Nanobody mutations against a Chitinophaga I42 family protein

The starting design was a 117-residue nanobody that met its target, a protease inhibitor I42 family protein from Chitinophaga (possibly a single domain), mainly through CDR2 and CDR3. All structures and binding changes here were computed, not measured.

Target: MDTIVKTIKTGSSVPVILPGMGTAGFQWFHSTENGHCIEIKPYDYTQDSIVRDAGTSNDEVFMITGVLPGHARVTFEQRRVWEKDGQIINTQTFDITVTQ

Starting nanobody: DVQLVESGGGVVQPGGSLRLSCVASGYTYDKHLMGWYRQAPGKEREKVAHIWPNGRPNYADSAKGRFTISRDESKNTVYLQMNSLRPEDTAAYYCRAVNLVSRKQYWGQGTLVTVSS

A model of the two together, with the target as the first chain:
């Protein structure tokens, strides 16, 4: 529930780890305010031995990279993608400041 | 770069407990996935547990309910508390760090755990 505050330099990245419920069909979706100063990508670890241990990790990892100096707010919401009304079961917010 | 030094291994009887420690240097918790792995003689190395930068743990099925991974950020130390030890837990235990940004991986030298009567 608490907003997490991060300051990163342009070109630097920070990982975001969110509890997974993929076996129950829930996924994390994100939206941003002032998203032009950051880039958010899923961390693909399927080719990485870190978390390929089958059935032992369903956490979702995203990398936030600073692109331009500025301020962005990122909201992650956990919900099923195919449901019309999309019940949100968890929310996590980040306030990101990107510095030169 | 990250340097890892394990300690706490030893010989215990079945049902006993040990706490492994991994002291890390050159490391920040907000970028590194930390984990414990083990390798028994004649077997492939396997994950036992890992802890994400936000403190969220994950366990192999063989460790669930008996082992606990934790960390003390002030001491740059990651722990593995091992309870209800069984002979099949006998292995060399290795600490691992992965920088999630650079994808560089680091291993400790290992510490031996022997569970026997």
């Amino acid at each position: 529930m608490d907003t997490i505050v991060k300051t990163i330099k342009t070109g630097s990245s920070v990982p975001v780890i969110l509890p997974g419920m993929g076996t129950a069909g829930f996924q994390w979706f994100h939206s941003t305010e002032n998203g032009h100063c950051i880039e958010i990508k899923p961390y693909d670890y399927t080719q990485d031995s870190i978390v390929r241990d089958a059935g032992t990790s369903n956490d979702e990892v995203f990398m936030i990279t600073g692109v331009l100096p500025g301020h962005a707010r990122v909201t992650f919401e956990q919900r099923r993608v195919w449901e019309k009304d999309g019940q949100i079961i968890n929310t996590q917010t980040f306030d990101i400041t990107v510095t030169q | 770069d990250v340097q890892l030094v394990e300690s706490g291994g030893g010989v215990v009887q079945p049902g006993g407990s040990l706490r492994l420690s991994c002291v890390a240097s050159g490391y920040t918790y907000d970028k590194h996935l930390m984990g414990w792995y083990r390798q028994a003689p004649g077997k492939e190395r396997e994950k036992v547990a890992h802890i994400w930068p936000n403190g969220r743990p994950n366990y192999a099925d063989s460790a669930k309910g008996r082992f606990t991974i934790s960390r003390d950020e002030s001491k740059n130390t990651v722990y593995l508390q091992m309870n209800s030890l069984r002979p099949e837990d006998t292995a060399a235990y290795y600490c691992r760090a992965v920088n999630l940004v650079s994808r560089k991986q680091y291993w400790g030298q290992g510490t031996l755990v022997t569970v026997s009567s």

Numbering runs sequentially along each chain, without an antibody scheme. In CDR2, Trp52, Pro53 and Asn54 gathered around the target's Ile17, while Arg56 lay against target Pro19 and formed a salt bridge with Asp59. In CDR3, Leu100 touched target Pro15, Val101 touched Ser13 and Met63, and Arg103 paired with Asp48. Framework Lys47 hydrogen-bonded to target Thr56. Each trial mutated the template, meaning the best nanobody so far, and was compared with it.

Trial 1, p.Leu100Met in CDR3, was predicted to strengthen binding. Methionine kept leucine's contact with target Pro15 and also reached Tyr43, adding a backbone hydrogen bond to it. The flexible, unbranched side chain may have let the loop settle more comfortably, although the binder's Val101 lost touch with target Ser13. This design became the template.

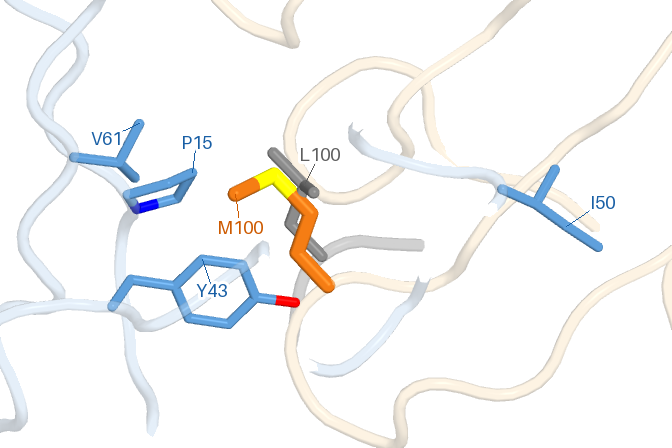
The p.Leu100Met site, with the old side chain gray, the new one orange, and target residues including Pro15 and Tyr43 blue. Here and below, any dashes link polar atoms that lie close in one sampled model; the text goes by what most predictions agree on, which may be fewer bonds.

Trial 2, p.Leu33Val + p.Arg56Tyr, was inferior by the score and was dropped. Neither residue at CDR1 position 33 held steady contact with the target. Tyr56 lay against target Ile17 and Pro19 but, being neutral, could not replace the salt bridge to Asp59. That was a plausible cost, though this pair alone could not establish it.

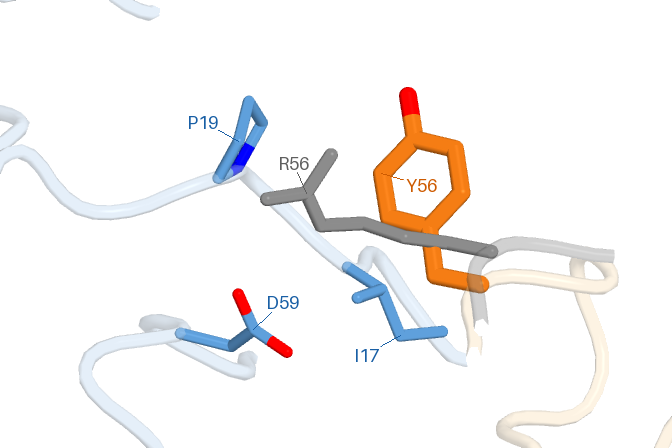
Position 56 in p.Arg56Tyr, with target Ile17, Pro19 and Asp59.

Trial 3 combined p.Leu33Ile + p.Asn54Phe and weakened predicted binding. Ile33 gained contact with target Ile50. Phe54 rested on target Pro15, giving up asparagine's contact with Ile17 and its hydrogen bond to that residue's backbone. A phenyl ring cannot satisfy a backbone polar group, which may have mattered, but the mutations were not separated. Neither was kept.

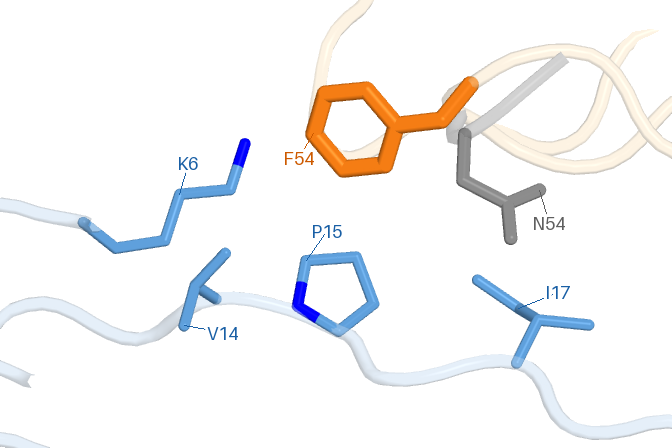
The p.Asn54Phe site beside target Pro15 and Ile17.

In trial 4, p.Leu33Val alone left predicted binding essentially unchanged, and the template stayed. Position 33 again made no steady contact. As in trial 2, the binder's Asn58 gained a hydrogen bond to target Ser57 while Met100 lost its bond to Tyr43. Since those shifts were tolerated here, the earlier loss pointed toward Tyr56.

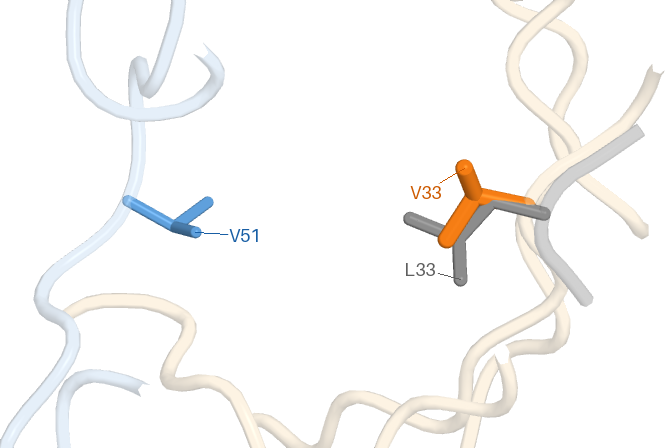
The p.Leu33Val site near target Val51.

Trial 5, p.Asn58Asp in CDR2, was predicted to weaken binding and was discarded. Asparagine had hydrogen-bonded to the backbone of target Thr56 and touched Ser57; aspartate touched only Ala54. The nanobody shifted, and its Trp52 lost target Asp59 and Val61. Exchanging a hydrogen-bond donor for a negative charge probably suited this stretch poorly, flanked as it was by target Asp53 and Asp59.

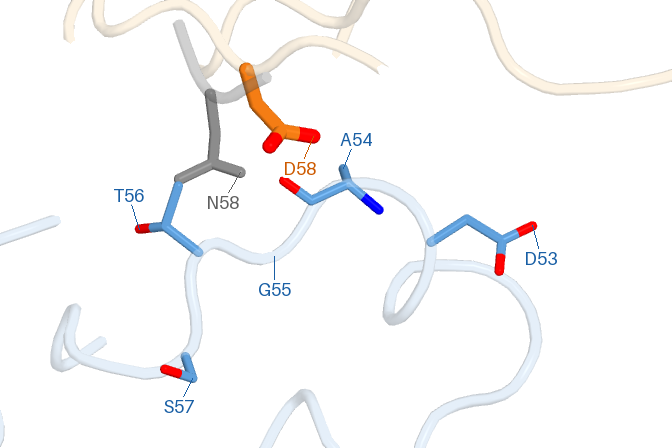
The p.Asn58Asp site along target residues Asp53 to Ser57.

Trial 6, p.Pro53Val in CDR2, was far inferior by the score. Valine touched target Ile17 as well as proline's partner Pro15, but the nanobody moved, separating its Trp52 from target Val61 and loosening Arg56 against Asp59. Proline's ring restricts the backbone and may have held CDR2 in a useful shape, so the added nonpolar contact was a poor trade. Proline stayed.

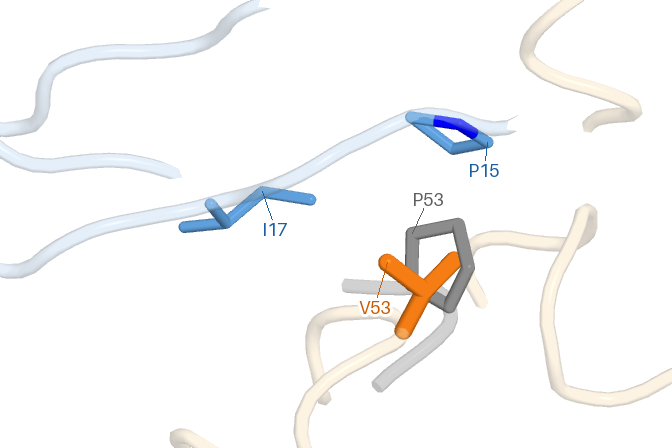
The p.Pro53Val site facing target Pro15 and Ile17.

Trial 7 tested p.Arg56Tyr alone, and predicted binding weakened sharply. Tyrosine retained target Pro19 but lost Asp59, and the binder's Met100 lost its backbone bond to target Tyr43. An aromatic ring evidently could cover the proline without meeting the needs of the neighboring acid. The template was unchanged.

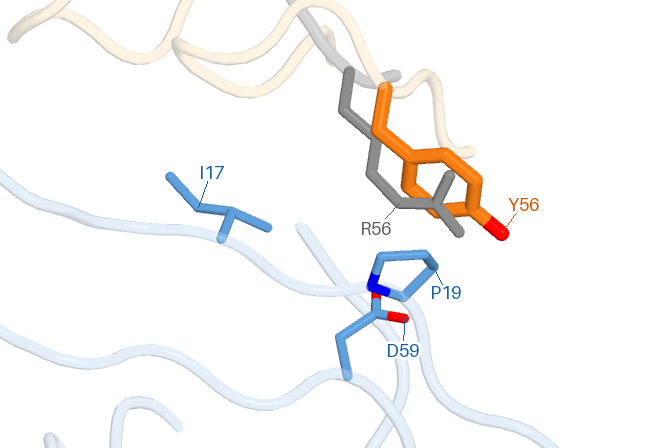
The p.Arg56Tyr site with target Ile17, Pro19 and Asp59.

Trial 8, p.His50Leu + p.Arg96Pro, was superior by the score. In CDR2, His50 had only grazed target Ser57, whereas leucine nestled against Ile50, Asp53 and Ala54. In CDR3, proline made firm contact with target Ile50, which arginine had merely brushed. The binder's Leu33 also engaged target Ile50 and Ala54, and framework Tyr37 hydrogen-bonded to Asp53, while Trp52 lost target Tyr45 and Asp59. Nonpolar side chains seemed to suit this largely hydrophobic helical face, though neither mutation could be credited separately. Both entered the template.

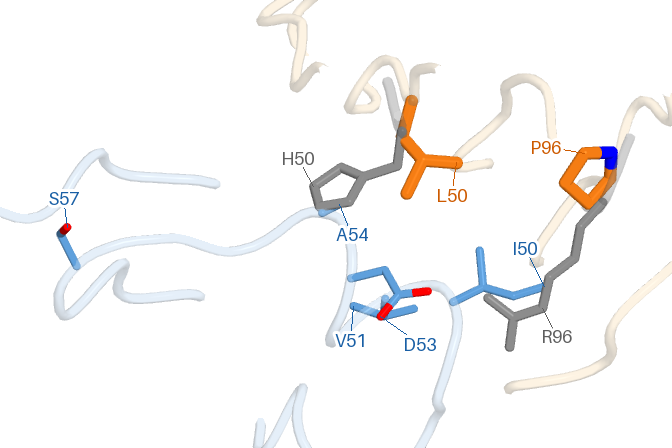
The p.His50Leu + p.Arg96Pro sites with target Ile50, Val51, Asp53, Ala54 and Ser57.

Trial 9 applied p.Arg56Tyr to this template and was predicted to weaken binding. Once more, contact with target Pro19 survived and the Asp59 salt bridge vanished. The remodelled interface apparently still depended on that charge pair, and arginine was retained.

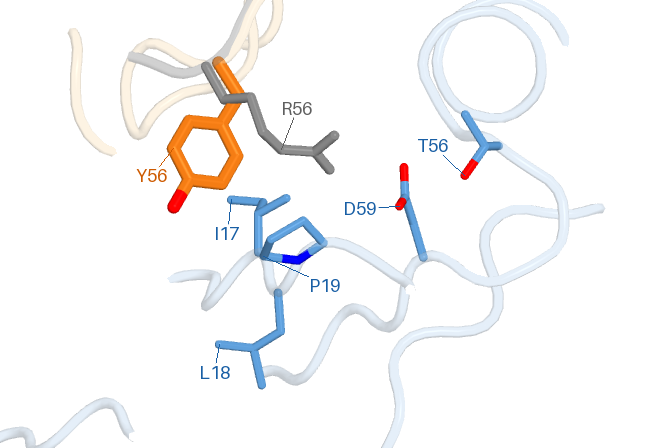
Position 56 in p.Arg56Tyr, with target residues including Pro19, Thr56 and Asp59.

Trial 10, the reversion p.Met100Leu, was inferior by the score. Leucine preserved the contacts with target Pro15 and Tyr43, including the backbone hydrogen bond, and even added Val51. The contacts did not explain the loss, but the result agreed with trial 1 and suggested that the hydrogen bond was not methionine's whole advantage. Met100 remained.

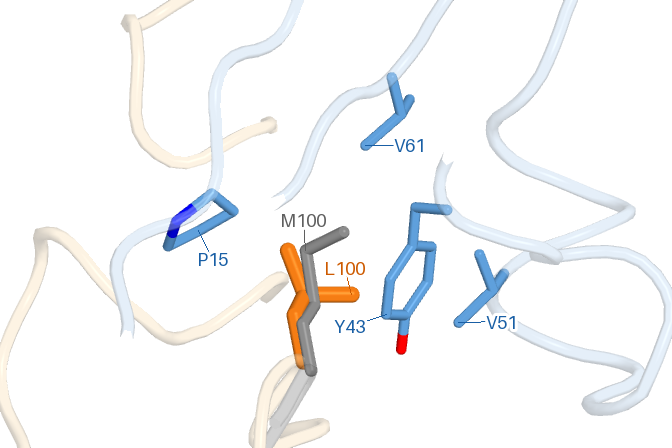
The p.Met100Leu site among target Pro15, Tyr43, Val51 and Val61.

With p.Asp30Glu in CDR1, trial 11 made no appreciable difference to predicted binding. Aspartate had only skimmed target Lys6, Val14 and Pro15, and glutamate likewise skimmed Lys6 and Pro15. The longer acid formed no steady salt bridge with the lysine and was not adopted.

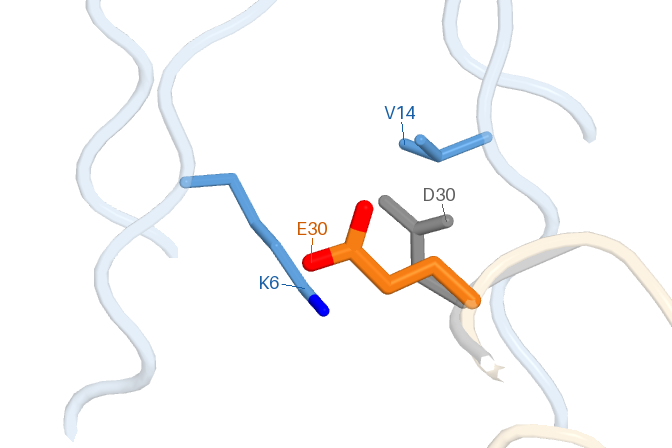
The p.Asp30Glu site near target Lys6 and Val14.

Trial 12, p.Asn54Arg, weakened predicted binding and was set aside. Arginine reached target Ile4 but abandoned the hydrogen bond to the Ile17 backbone and brought positive charge close to Lys6. The binder's Arg56 also lost target Pro19. Repulsion may have contributed, though the feature shared with Phe54 was the missing backbone bond.

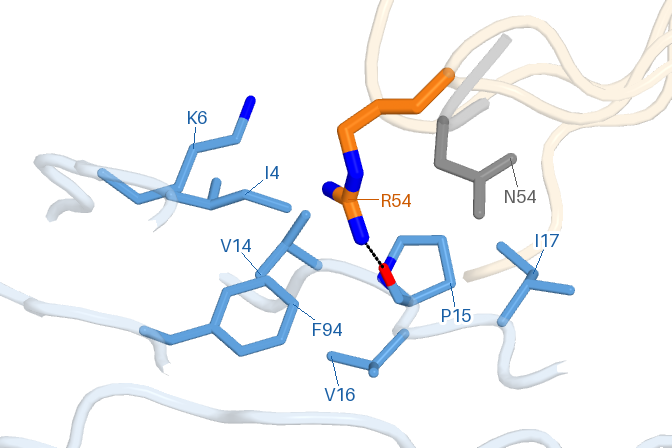
The p.Asn54Arg site with target residues including Ile4, Lys6 and Ile17.

For trial 13, p.Pro53Ala, the prediction was much weaker binding. Proline now sat against both target Pro15 and Ile17, and the smaller alanine scarcely reached either. Since valine had reached both and also fared badly, proline's shape and rigidity seemed to matter beyond simple bulk. The template kept it.

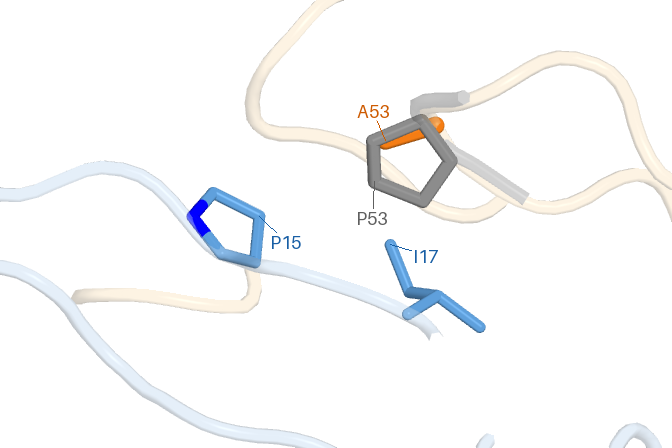
The p.Pro53Ala site opposite target Pro15 and Ile17.

Trial 14 returned to p.Leu33Val, which was predicted to strengthen binding. Leucine had been touching target Ile50, Val51 and Ala54; valine touched only Val51. However, the binder's Trp52 regained target Tyr45, Asn58 bonded to the Gly55 backbone, and Met100 reached Val51. With Leu50 and Pro96 in place, a smaller residue may have let its neighbors seat more closely, which would explain why the same mutation was neutral in trial 4. Val33 joined the template.

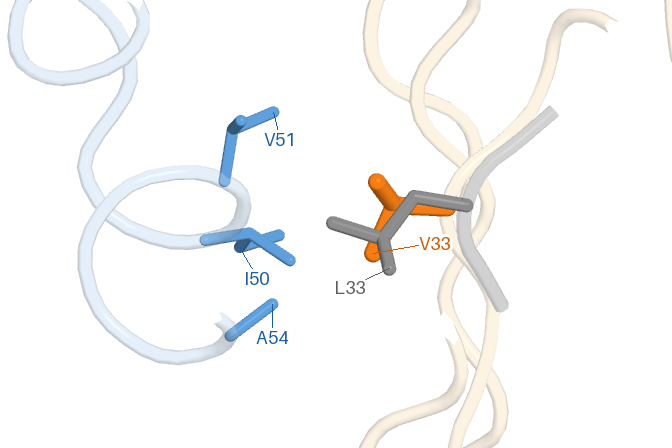
The p.Leu33Val site with target Ile50, Val51 and Ala54.

Trial 15, p.Arg56Lys, was far inferior by the score and was not kept. Lysine preserved the salt bridge with target Asp59 but lost Pro19, and the binder's Asn58 lost its bond to the target Ala54 backbone. Tyrosine had kept the nonpolar contact and lysine the charge. Arginine, with its broad, flat, charged tip, apparently succeeded by supplying both.

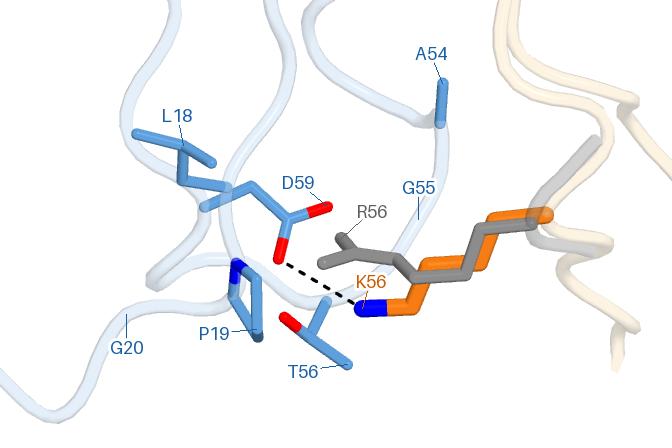
The p.Arg56Lys site with target residues including Pro19, Ala54 and Asp59.

Trial 16, p.Val98Tyr + p.Arg103Met in CDR3, was predicted to weaken binding greatly. Tyr98 retained valine's contacts with target Asp48, Ile50 and Val51 and added hydrogen bonds to Tyr43 and Asp48. Met103 still touched target Tyr43 but lost arginine's hydrogen bonds to Tyr43 and the Asp44 backbone, along with its Gln47 contact. The binder's Gln105 also let go of target Asp48. Lost polar contacts or crowding by tyrosine could have been responsible, and both mutations were dropped.

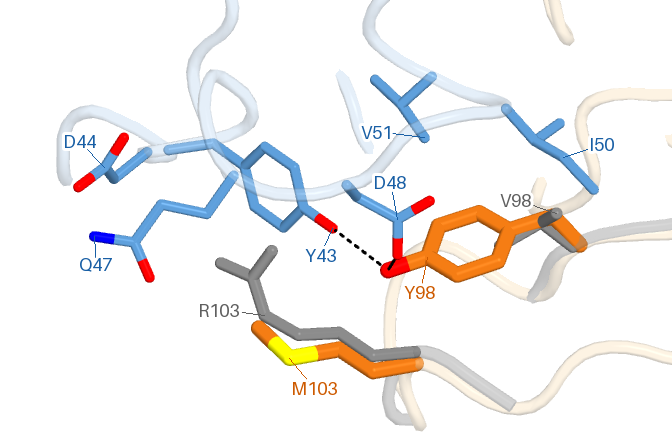
The p.Val98Tyr + p.Arg103Met sites with target Tyr43, Asp44, Gln47, Asp48, Ile50 and Val51.

The best design was that of trial 14, carrying p.Leu33Val + p.His50Leu + p.Arg96Pro + p.Leu100Met. It was far superior to the start by the score, and its interface was predicted with confidence.

Final nanobody: DVQLVESGGGVVQPGGSLRLSCVASGYTYDKHVMGWYRQAPGKEREKVALIWPNGRPNYADSAKGRFTISRDESKNTVYLQMNSLRPEDTAAYYCPAVNMVSRKQYWGQGTLVTVSS

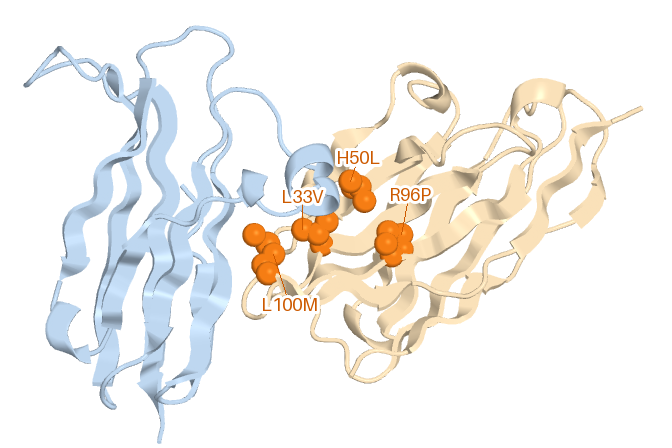
The final complex, with the target pale blue, the nanobody pale orange, and side chains differing from the start as orange spheres.

The predictions favored compact nonpolar cover for the target's Ile50, Val51 and Ala54, supplied by the binder's Leu50 and Pro96, introduced together, and a small Val33. They preferred methionine to leucine at binder position 100, against target Pro15 and Tyr43. Binder Trp52, never varied, spanned target Ile17, Tyr45 and Val61.

In CDR2, the predictions favored rigid Pro53 against target Pro15 and Ile17, small neutral amides at 54 and 58 to bond with the target backbone, and Arg56 to serve both target Pro19 and Asp59. They argued against replacing that proline or arginine, placing a bulky or positive residue at binder position 54, putting an acid at 58, or exchanging Val98 and Arg103 together for tyrosine and methionine.